The binder, a nanobody, covered one side of a DUF5615 family PIN-like protein from Archaea. That surface comprised a strand near the target's C-terminus, the loop leading into it, and a neighbouring helical stretch. All structures and effects described here were computed, with the predicted interface as the basis for comparison, and none was measured.

Target sequence: MTVKFFLDENIPNSSVKALRDMGYEVEHARTAGFKGSSDDEIAKYAKEQKAILVSRDLDFGNILWYPEGSHHGVLIIRLPYDYTADQITKKLKEFVEKIEVENLVGHITILELGRYRMREI

Starting nanobody: QVQLVESGGGLVQAGDSLRLSCAASGRTSSIIGSGWFRQALGKEREFVAVIDLKGIDTYYTDSVKGRFTISRDNAKNTVYLQMNSLKPEDTAVYYCARSSSWYENGVFYASEVDYWGQGTQVTVSS

Backbone model:
């Protein structure tokens, strides 16, 4: 079963091509008509599409604000602010290559510099 | 809940080999790091080896490098520790450990372990 990704505005456009080259269906908020949309609109759309929401916004991982059922799974990118788009895309590609991507469904996953972790919703 | 069961411990002579197994059951979908710790009598539990979910990255404490090999069989939800050229200083209770965290530098902190097995005794006589 192929996992689908939905990338928030704060994720580089180069990540779209990188993930598509790996065989995944990918949408980006900017090209899917969600430029400037609220976090709630983004989460709702990603859930409706059964897509993993990829974002740099820690609020999507806050269970008080986004409880069980608010999304299909979220991958939060917590890399240093001075990382370039290419560095972020490379890190995301490396991460997706190393994990069982199907396990992102139903989880809050945090990718940090030198570390990642998963929590069931 | 994840439950871990170790097996394969025992009493052996220096130079012998043993293979430890750690079978996992329950909800394992958030487990991304698996490994082994050991605790000798009167000492603190120490890191031995860790393997990532896909078996791509493995790391070992220095005293076991070249002698121990960690591996996994994901179809059986089982992680193995092949221990060759055993020495008396390898005598310890060996604990299977699983974590929902992964450190890319190979560090596997006991404080980050989410699930521990019951332990299996390995005794190496001189």
């Amino acid at each position: 079963m192929t996992v689908k990704f939905f990338l928030d505005e704060n994720i580089p456009n180069s990540s779209v091509k990188a993930l598509r080259d790996m065989g995944y269906e990918v949408e980006h908020a900017r090209t899917a008509g969600f430029k400037g949309s609220s976090d709630d609109e983004i989460a709702k759309y990603a859930k409706e599409q059964k897509a993993i929401l990829v974002s740099r916004d820690l609020d999507f991982g806050n269970i008080l604000w986004y409880p069980e059922g608010s999304h299909h799974g979220v991958l939060i990118i917590r890399l240093p602010y001075d990382y370039t788009a290419d560095q972020i895309t490379k890190k995301l590609k490396e991460f997706v290559e190393k994990i069982e991507v199907e396990n992102l469904v139903g989880h809050i996953t945090i990718l940090e510099l030198g570390r990642y972790r998963m929590r069931e919703i | 809940q994840v439950q871990l069961v170790e097996s394969g411990g025992g009493l052996v002579q220096a130079g012998d080999s043993l293979r430890l197994s750690c079978a996992a059951s329950g909800r394992t979908s958030s487990i991304i790091g698996s490994g082994w710790f050991r605790q000798a009598l009167g000492k603190e539990r120490e890191f031995v080896a860790v393997i990532d979910l896909k078996g791509i990255d493995t790391y070992y404490t220095d005293s076991v490098k070249g002698r121990f090999t960690i591996s996994r069989d994901n179809a059986k939800n089982t992680v193995y520790l092949q221990m060759n050229s055993l020495k008396p200083e390898d005598t310890a209770v060996y604990y299977c450990a699983r974590s929902s965290s992964w450190y890319e530098n190979g560090v596997f902190y006991a404080s980050e372990v989410d699930y521990w097995g019951q332990g299996t005794q390995v005794t190496v006589s001189s």

Residues are numbered sequentially along each chain, without an antibody numbering scheme, and all mutations are in the binder. Each variant was made from, and compared with, the working design, meaning the best one up to that point.

## S29→A, S30→F and Y103→F

Combining S29→A and S30→F in CDR1 with Y103→F in CDR3 was predicted to weaken binding. Originally, binder S29 made a backbone hydrogen bond to target N103, binder S30 grazed target H107, M118 and E120, and binder Y103 hydrogen-bonded to target R115. The variant lacked three hydroxyls and could not be placed reliably, so no single cause emerged.

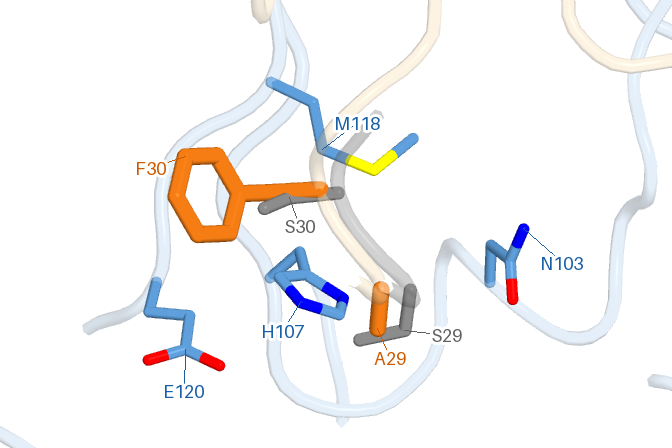
S30→F and S29→A near target N103, H107, M118 and E120, with old side chains gray, new ones orange and target residues blue. The close-ups each come from a single predicted structure, whose polar contacts are dashed; the text goes by what most predictions agree on, which may be fewer bonds.

## S29→G, L53→G and D57→W

S29→G in CDR1, with L53→G and D57→W in CDR2, seemed to hurt badly in the prediction. Binder L53 had rested against target E100, and binder D57 had formed a salt bridge with target K98. Removing two side chains and replacing an acid with a bulky ring may all have contributed, but no dependable pose was available to show it.

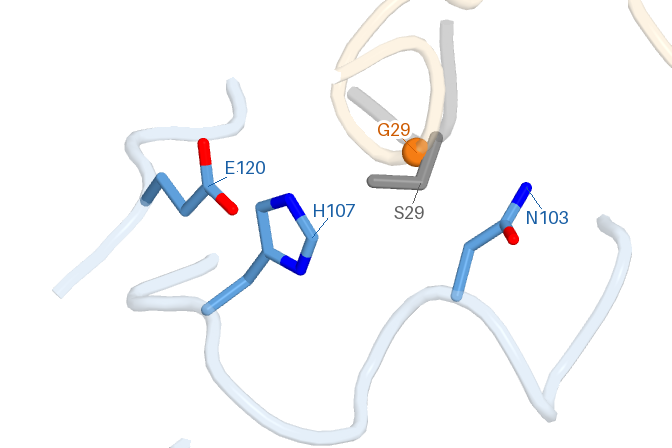
S29→G near target N103, H107 and E120.

## S29→Y

With S29→Y alone, binding was expected to decrease. The serine's backbone had bonded to target N103, whereas the tyrosine variant found no convincing placement. A large ring may have fitted poorly at this CDR1 position, and the starting design stayed in place.

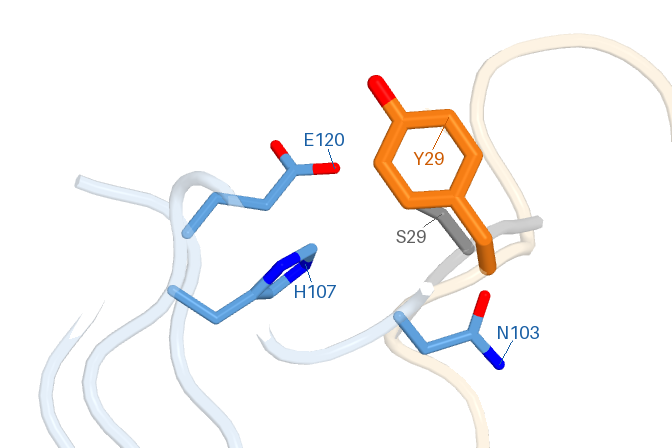
S29→Y near target N103, H107 and E120.

## W102→F

W102→F in CDR3 gave a variant predicted to bind more tightly, and it became the working design. Like tryptophan, phenylalanine lay against target Y116 and paired with its backbone. Elsewhere, binder S30 gained a hydrogen bond to target H107, while binder L53 and I56 reached target I99 and K98, respectively. The smaller ring may have let the other loops settle closer.

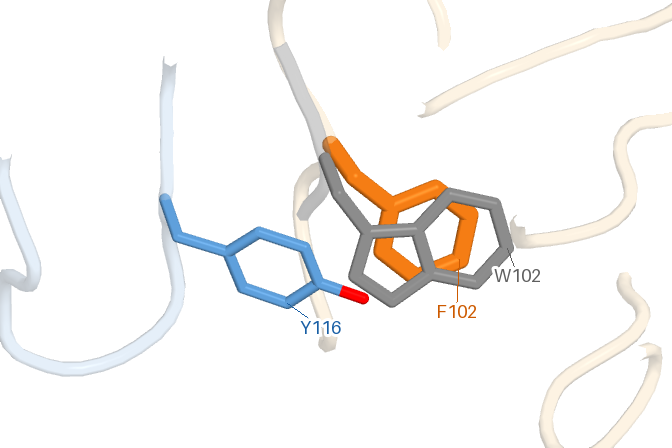
W102→F beside target Y116.

## I32→V

I32→V in CDR1 appeared to help predicted binding and was carried forward. Isoleucine had touched target Y116, R117 and M118, while valine kept only Y116 and M118, both suited to a small hydrophobic partner. Binder S100 also lost one hydrogen bond to the backbone of target M118. These losses did not explain the improvement.

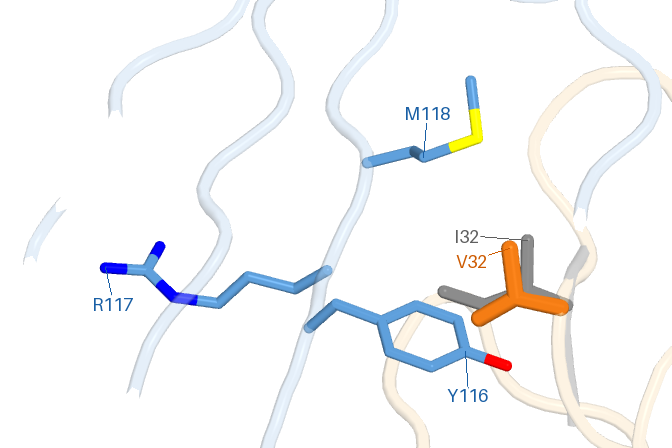
I32→V beside target Y116, R117 and M118.

## L53→Q, S101→T and E104→F

With L53→Q in CDR2 and S101→T and E104→F in CDR3, binding was expected to increase, and all three were kept. Binder residue 53 traded packing on target I99 and E100 for a hydrogen bond to target N103. Binder residue 101 traded a hydrogen bond to target R115 for packing against R117.

Binder residue 104 gave up salt bridges to target K91 and K98 but retained its backbone bond with target G114. Its new ring nestled among target F95, K98, L111, G114, R115 and Y116. This largely nonpolar patch plausibly suited phenylalanine better than glutamate, although the mutation was not tested alone.

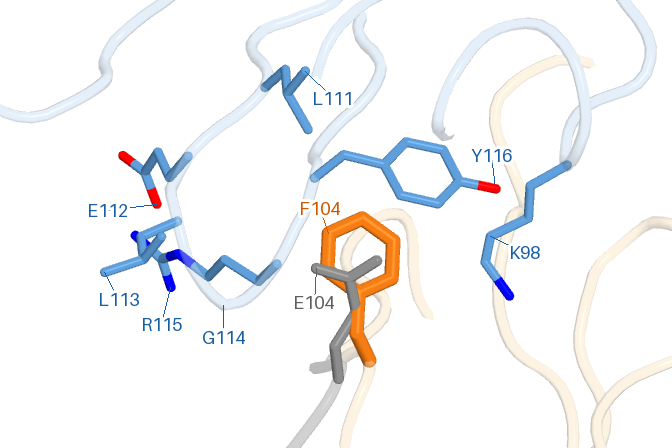
E104→F among target K98, L111, E112, L113, G114, R115 and Y116.

## Y103→F

Taken alone, Y103→F in CDR3 was predicted to loosen binding and was not kept. The ring still lay against target R115, but the hydrogen bond disappeared, as did the salt bridge from binder E112 to the same arginine. The tyrosine hydroxyl probably helped hold R115 in position for both partners.

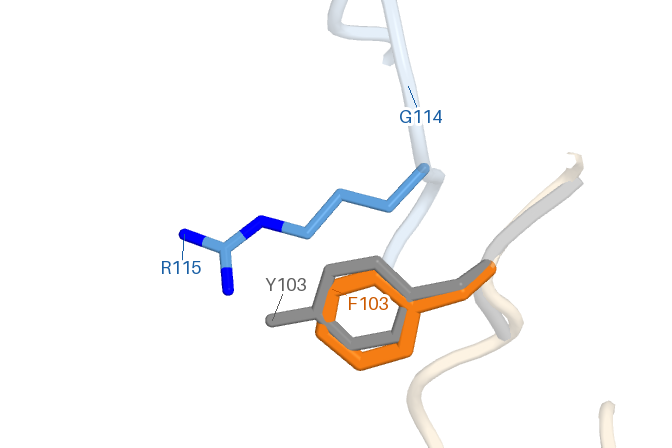
Y103→F beside target G114 and R115.

## I56→T

I56→T in CDR2 seemed to do nothing to predicted binding, and the working design was unchanged. Neither side chain touched the target consistently. Binder S30 picked up contact with target M118, without evident benefit.

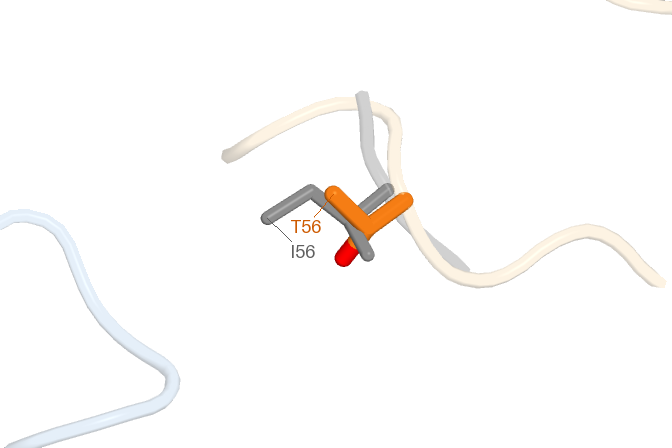
I56→T, with no target residue close enough to be drawn.

## I56→T, S100→N and V107→T

When I56→T was joined by S100→N and V107→T in CDR3, binding was expected to increase, and all three entered the working design. Binder residues 56 and 107 made no lasting target contact before or after, and binder residue 100 kept its backbone pairing with target M118. Binder K54 actually lost contact with target K98 and a bond to the backbone of I99.

The contacts therefore left the gain unexplained. Since I56→T alone had been neutral, one or both CDR3 mutations were probably needed.

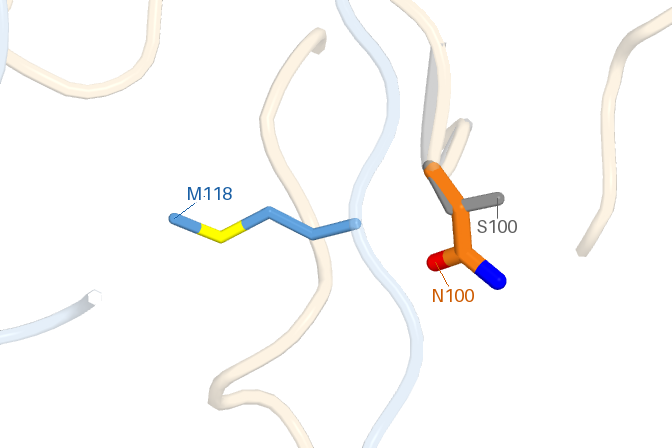
S100→N beside target M118.

## Q53→K

The Q53→K variant in CDR2 was modelled as binding about as tightly as the working design and was set aside. Lysine still touched target N103 but lacked glutamine's hydrogen bond. Bonds from binder S30 to target H107 and from binder K54 to target E97 also vanished, suggesting some tolerance in this polar region.

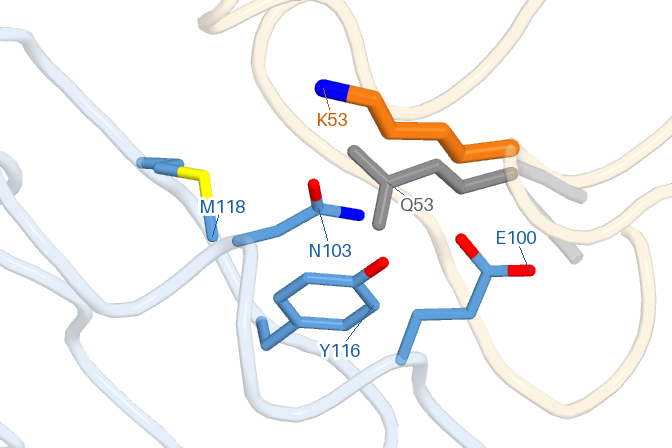
Q53→K near target E100, N103, Y116 and M118.

## S29→G, D57→L and F102→N

Together, S29→G, D57→L and F102→N appeared to hurt predicted binding severely. In CDR1, binder S29 had by now been hydrogen-bonding to target H107 and E120, and glycine kept only a backbone bond to H107. In CDR2, leucine forfeited the salt bridge to target K98.

In CDR3, asparagine preserved backbone pairing and contact with target Y116 but offered no aromatic face, and binder T101 slipped off target R115. Any of these losses could have mattered.

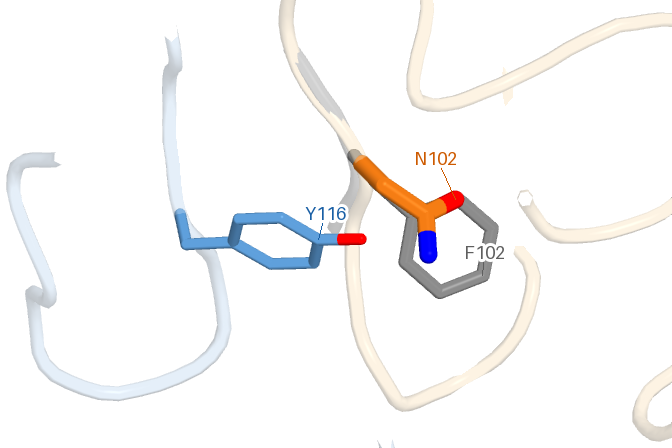
F102→N beside target Y116.

## D57→T

With D57→T in CDR2, binding was expected to stay level, and aspartate was retained. The salt bridge to target K98 became a hydrogen bond, so a neutral polar partner apparently served that lysine about as well as a charged one.

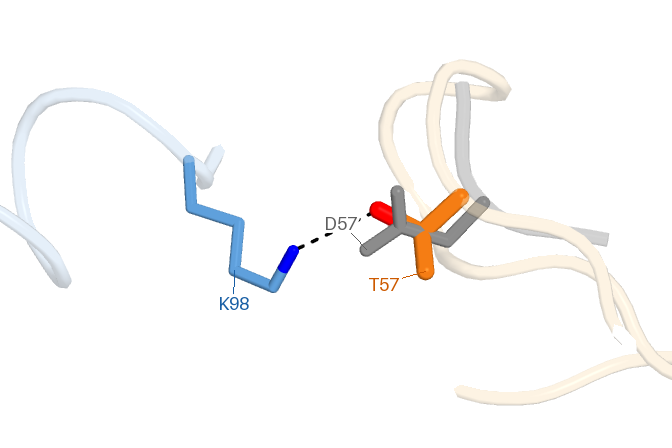
D57→T beside target K98.

## S30→R, K54→F and T101→F

S30→R, K54→F and T101→F, one in each CDR, gave a variant predicted to bind far less tightly. Binder S30 had contacted target H107, M118 and E120, and binder T101 had lain against target R115 and R117. Binder K54 had bonded to the backbone of target E97 and touched I99 and E100.

No trustworthy pose emerged. Bulkier residues at 30 and 101 may have crowded the interface, and phenylalanine at 54 lacked lysine's hydrogen-bonding group.

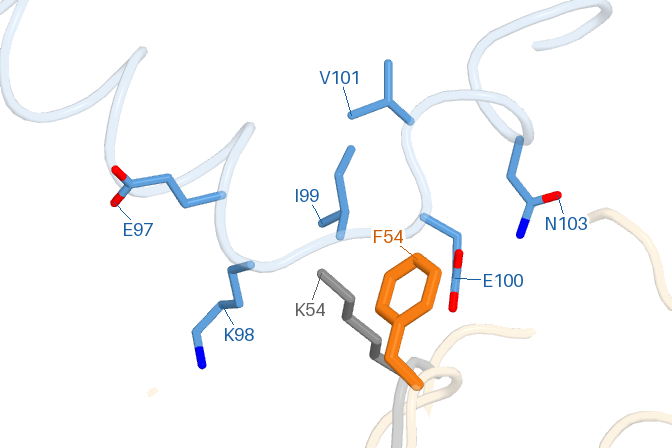
K54→F near target E97, K98, I99, E100, V101 and N103, with the variant laid onto the earlier design's pose.

## R27→H

R27→H in CDR1 seemed to make no difference to predicted binding and was not adopted. Arginine had formed a salt bridge with target E120, which histidine only brushed. New contacts with target K98, a salt bridge from binder D52 and packing from binder F102, may have compensated.

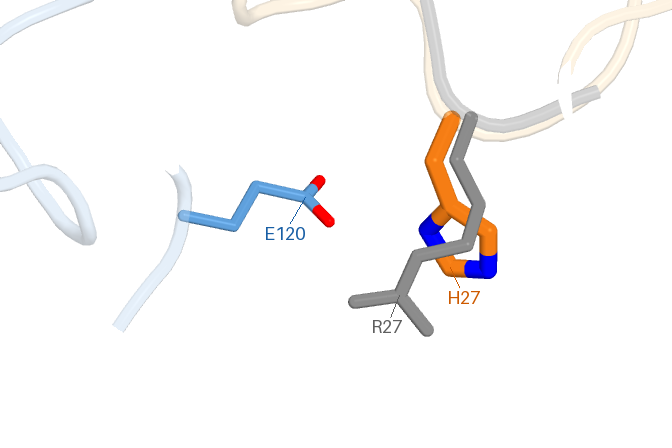
R27→H beside target E120.

## D57→T, Y103→F and F104→D

With D57→T, Y103→F and F104→D combined, binding was expected to fall sharply. Binder T57 now scarcely reached target K98. Binder F103 again lacked the hydrogen bond to target R115, which also lost its contacts with binder T101 and E112.

Binder D104 kept the backbone bond to target G114 and gained a salt bridge to K98, but surrendered the ring's broad packing. That exchange probably added to the penalty seen earlier for Y103→F alone.

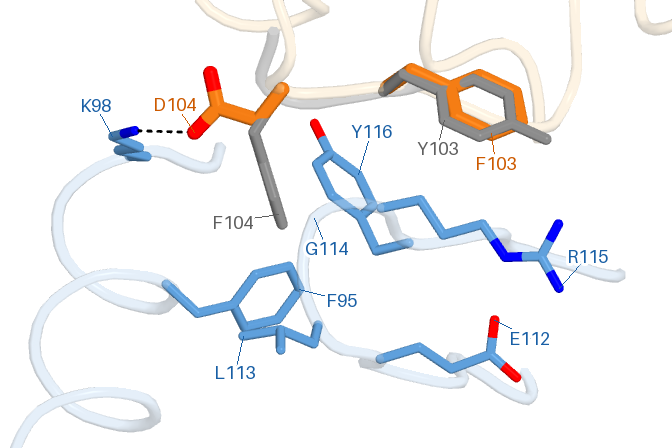
F104→D and Y103→F near target F95, K98, E112, L113, G114, R115 and Y116.

## N100→W, F104→Q and E112→D

The CDR3 variant carrying N100→W, F104→Q and E112→D was predicted to bind much more weakly. Binder W100 kept backbone pairing with target M118 and added contact with R119. Binder Q104 stayed against target G114 and Y116 and bonded to the backbone of R115, but no longer touched F95, K98 or L111.

The shorter binder D112 lost the salt bridge to target R115, and binder T101 lost contact there too. Poorer nonpolar packing and a less well held arginine were both plausible causes.

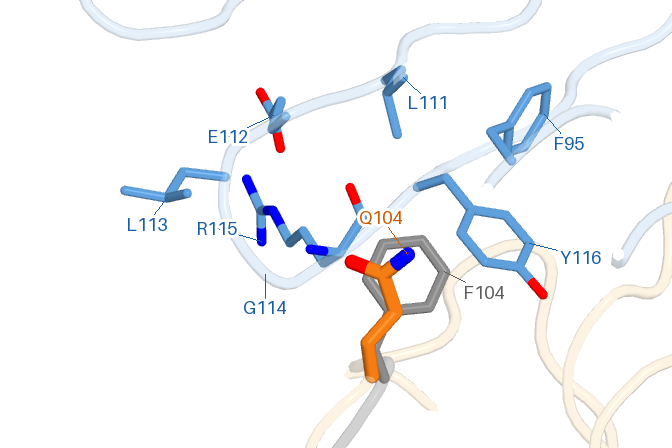
F104→Q near target F95, L111, E112, L113, G114, R115 and Y116.

## Q53→T

Q53→T in CDR2 appeared to leave predicted binding unchanged and was not kept. Threonine lost the hydrogen bond to target N103 and only skimmed target E100 and Y116. Meanwhile, binder D52 and K54 gained contacts with target K98, and K54 bonded to the backbone of target I99. As with lysine at 53, the bond to N103 looked dispensable.

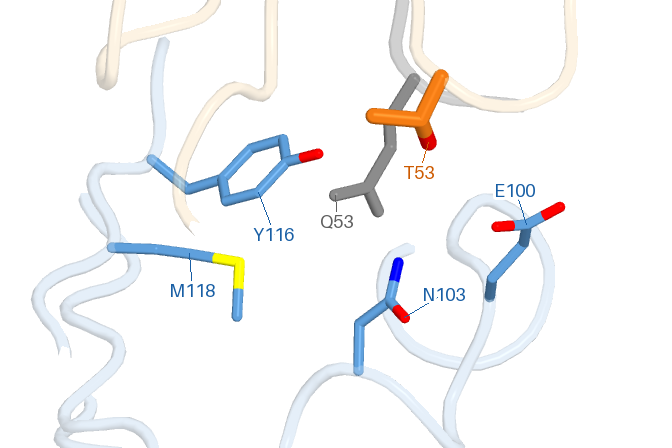
Q53→T near target E100, N103, Y116 and M118.

## The final design and the target's preferences

The best design overall carried I32→V, L53→Q, I56→T, S100→N, S101→T, W102→F, E104→F and V107→T. It had a confidently modelled interface and was predicted to bind far better than the start.

Final nanobody: QVQLVESGGGLVQAGDSLRLSCAASGRTSSIVGSGWFRQALGKEREFVAVIDQKGTDTYYTDSVKGRFTISRDNAKNTVYLQMNSLKPEDTAVYYCARSNTFYFNGTFYASEVDYWGQGTQVTVSS

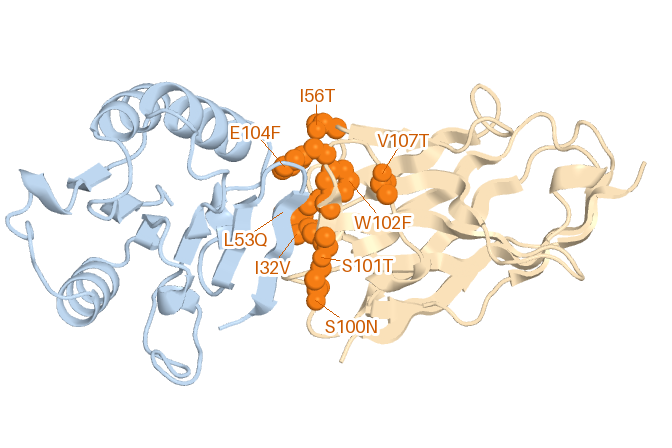
The whole final complex, with the target pale blue, the binder pale orange and side chains that differ from the start as orange spheres.

The predictions favored a CDR3 running along the target's strand, with binder residues 100, 102 and 104 pairing through their backbones with target M118, Y116 and G114. At binder 102, phenylalanine was preferred to tryptophan, and at 32, valine to isoleucine. Target R115 was best served by binder Y103, with its hydroxyl, alongside binder E112. The patch around target F95, L111 and Y116 appeared to want an aromatic ring at binder 104, though that evidence came only from combined mutations.

Binder positions 27, 53 and 57 tolerated some alternative polar residues. The predictions argued against tyrosine at binder 29 and phenylalanine at 103. Less certainly, they also disfavored bulky residues at 30 and 101, loss of the lysine at 54, and replacing the rings at 102 and 104 with polar side chains.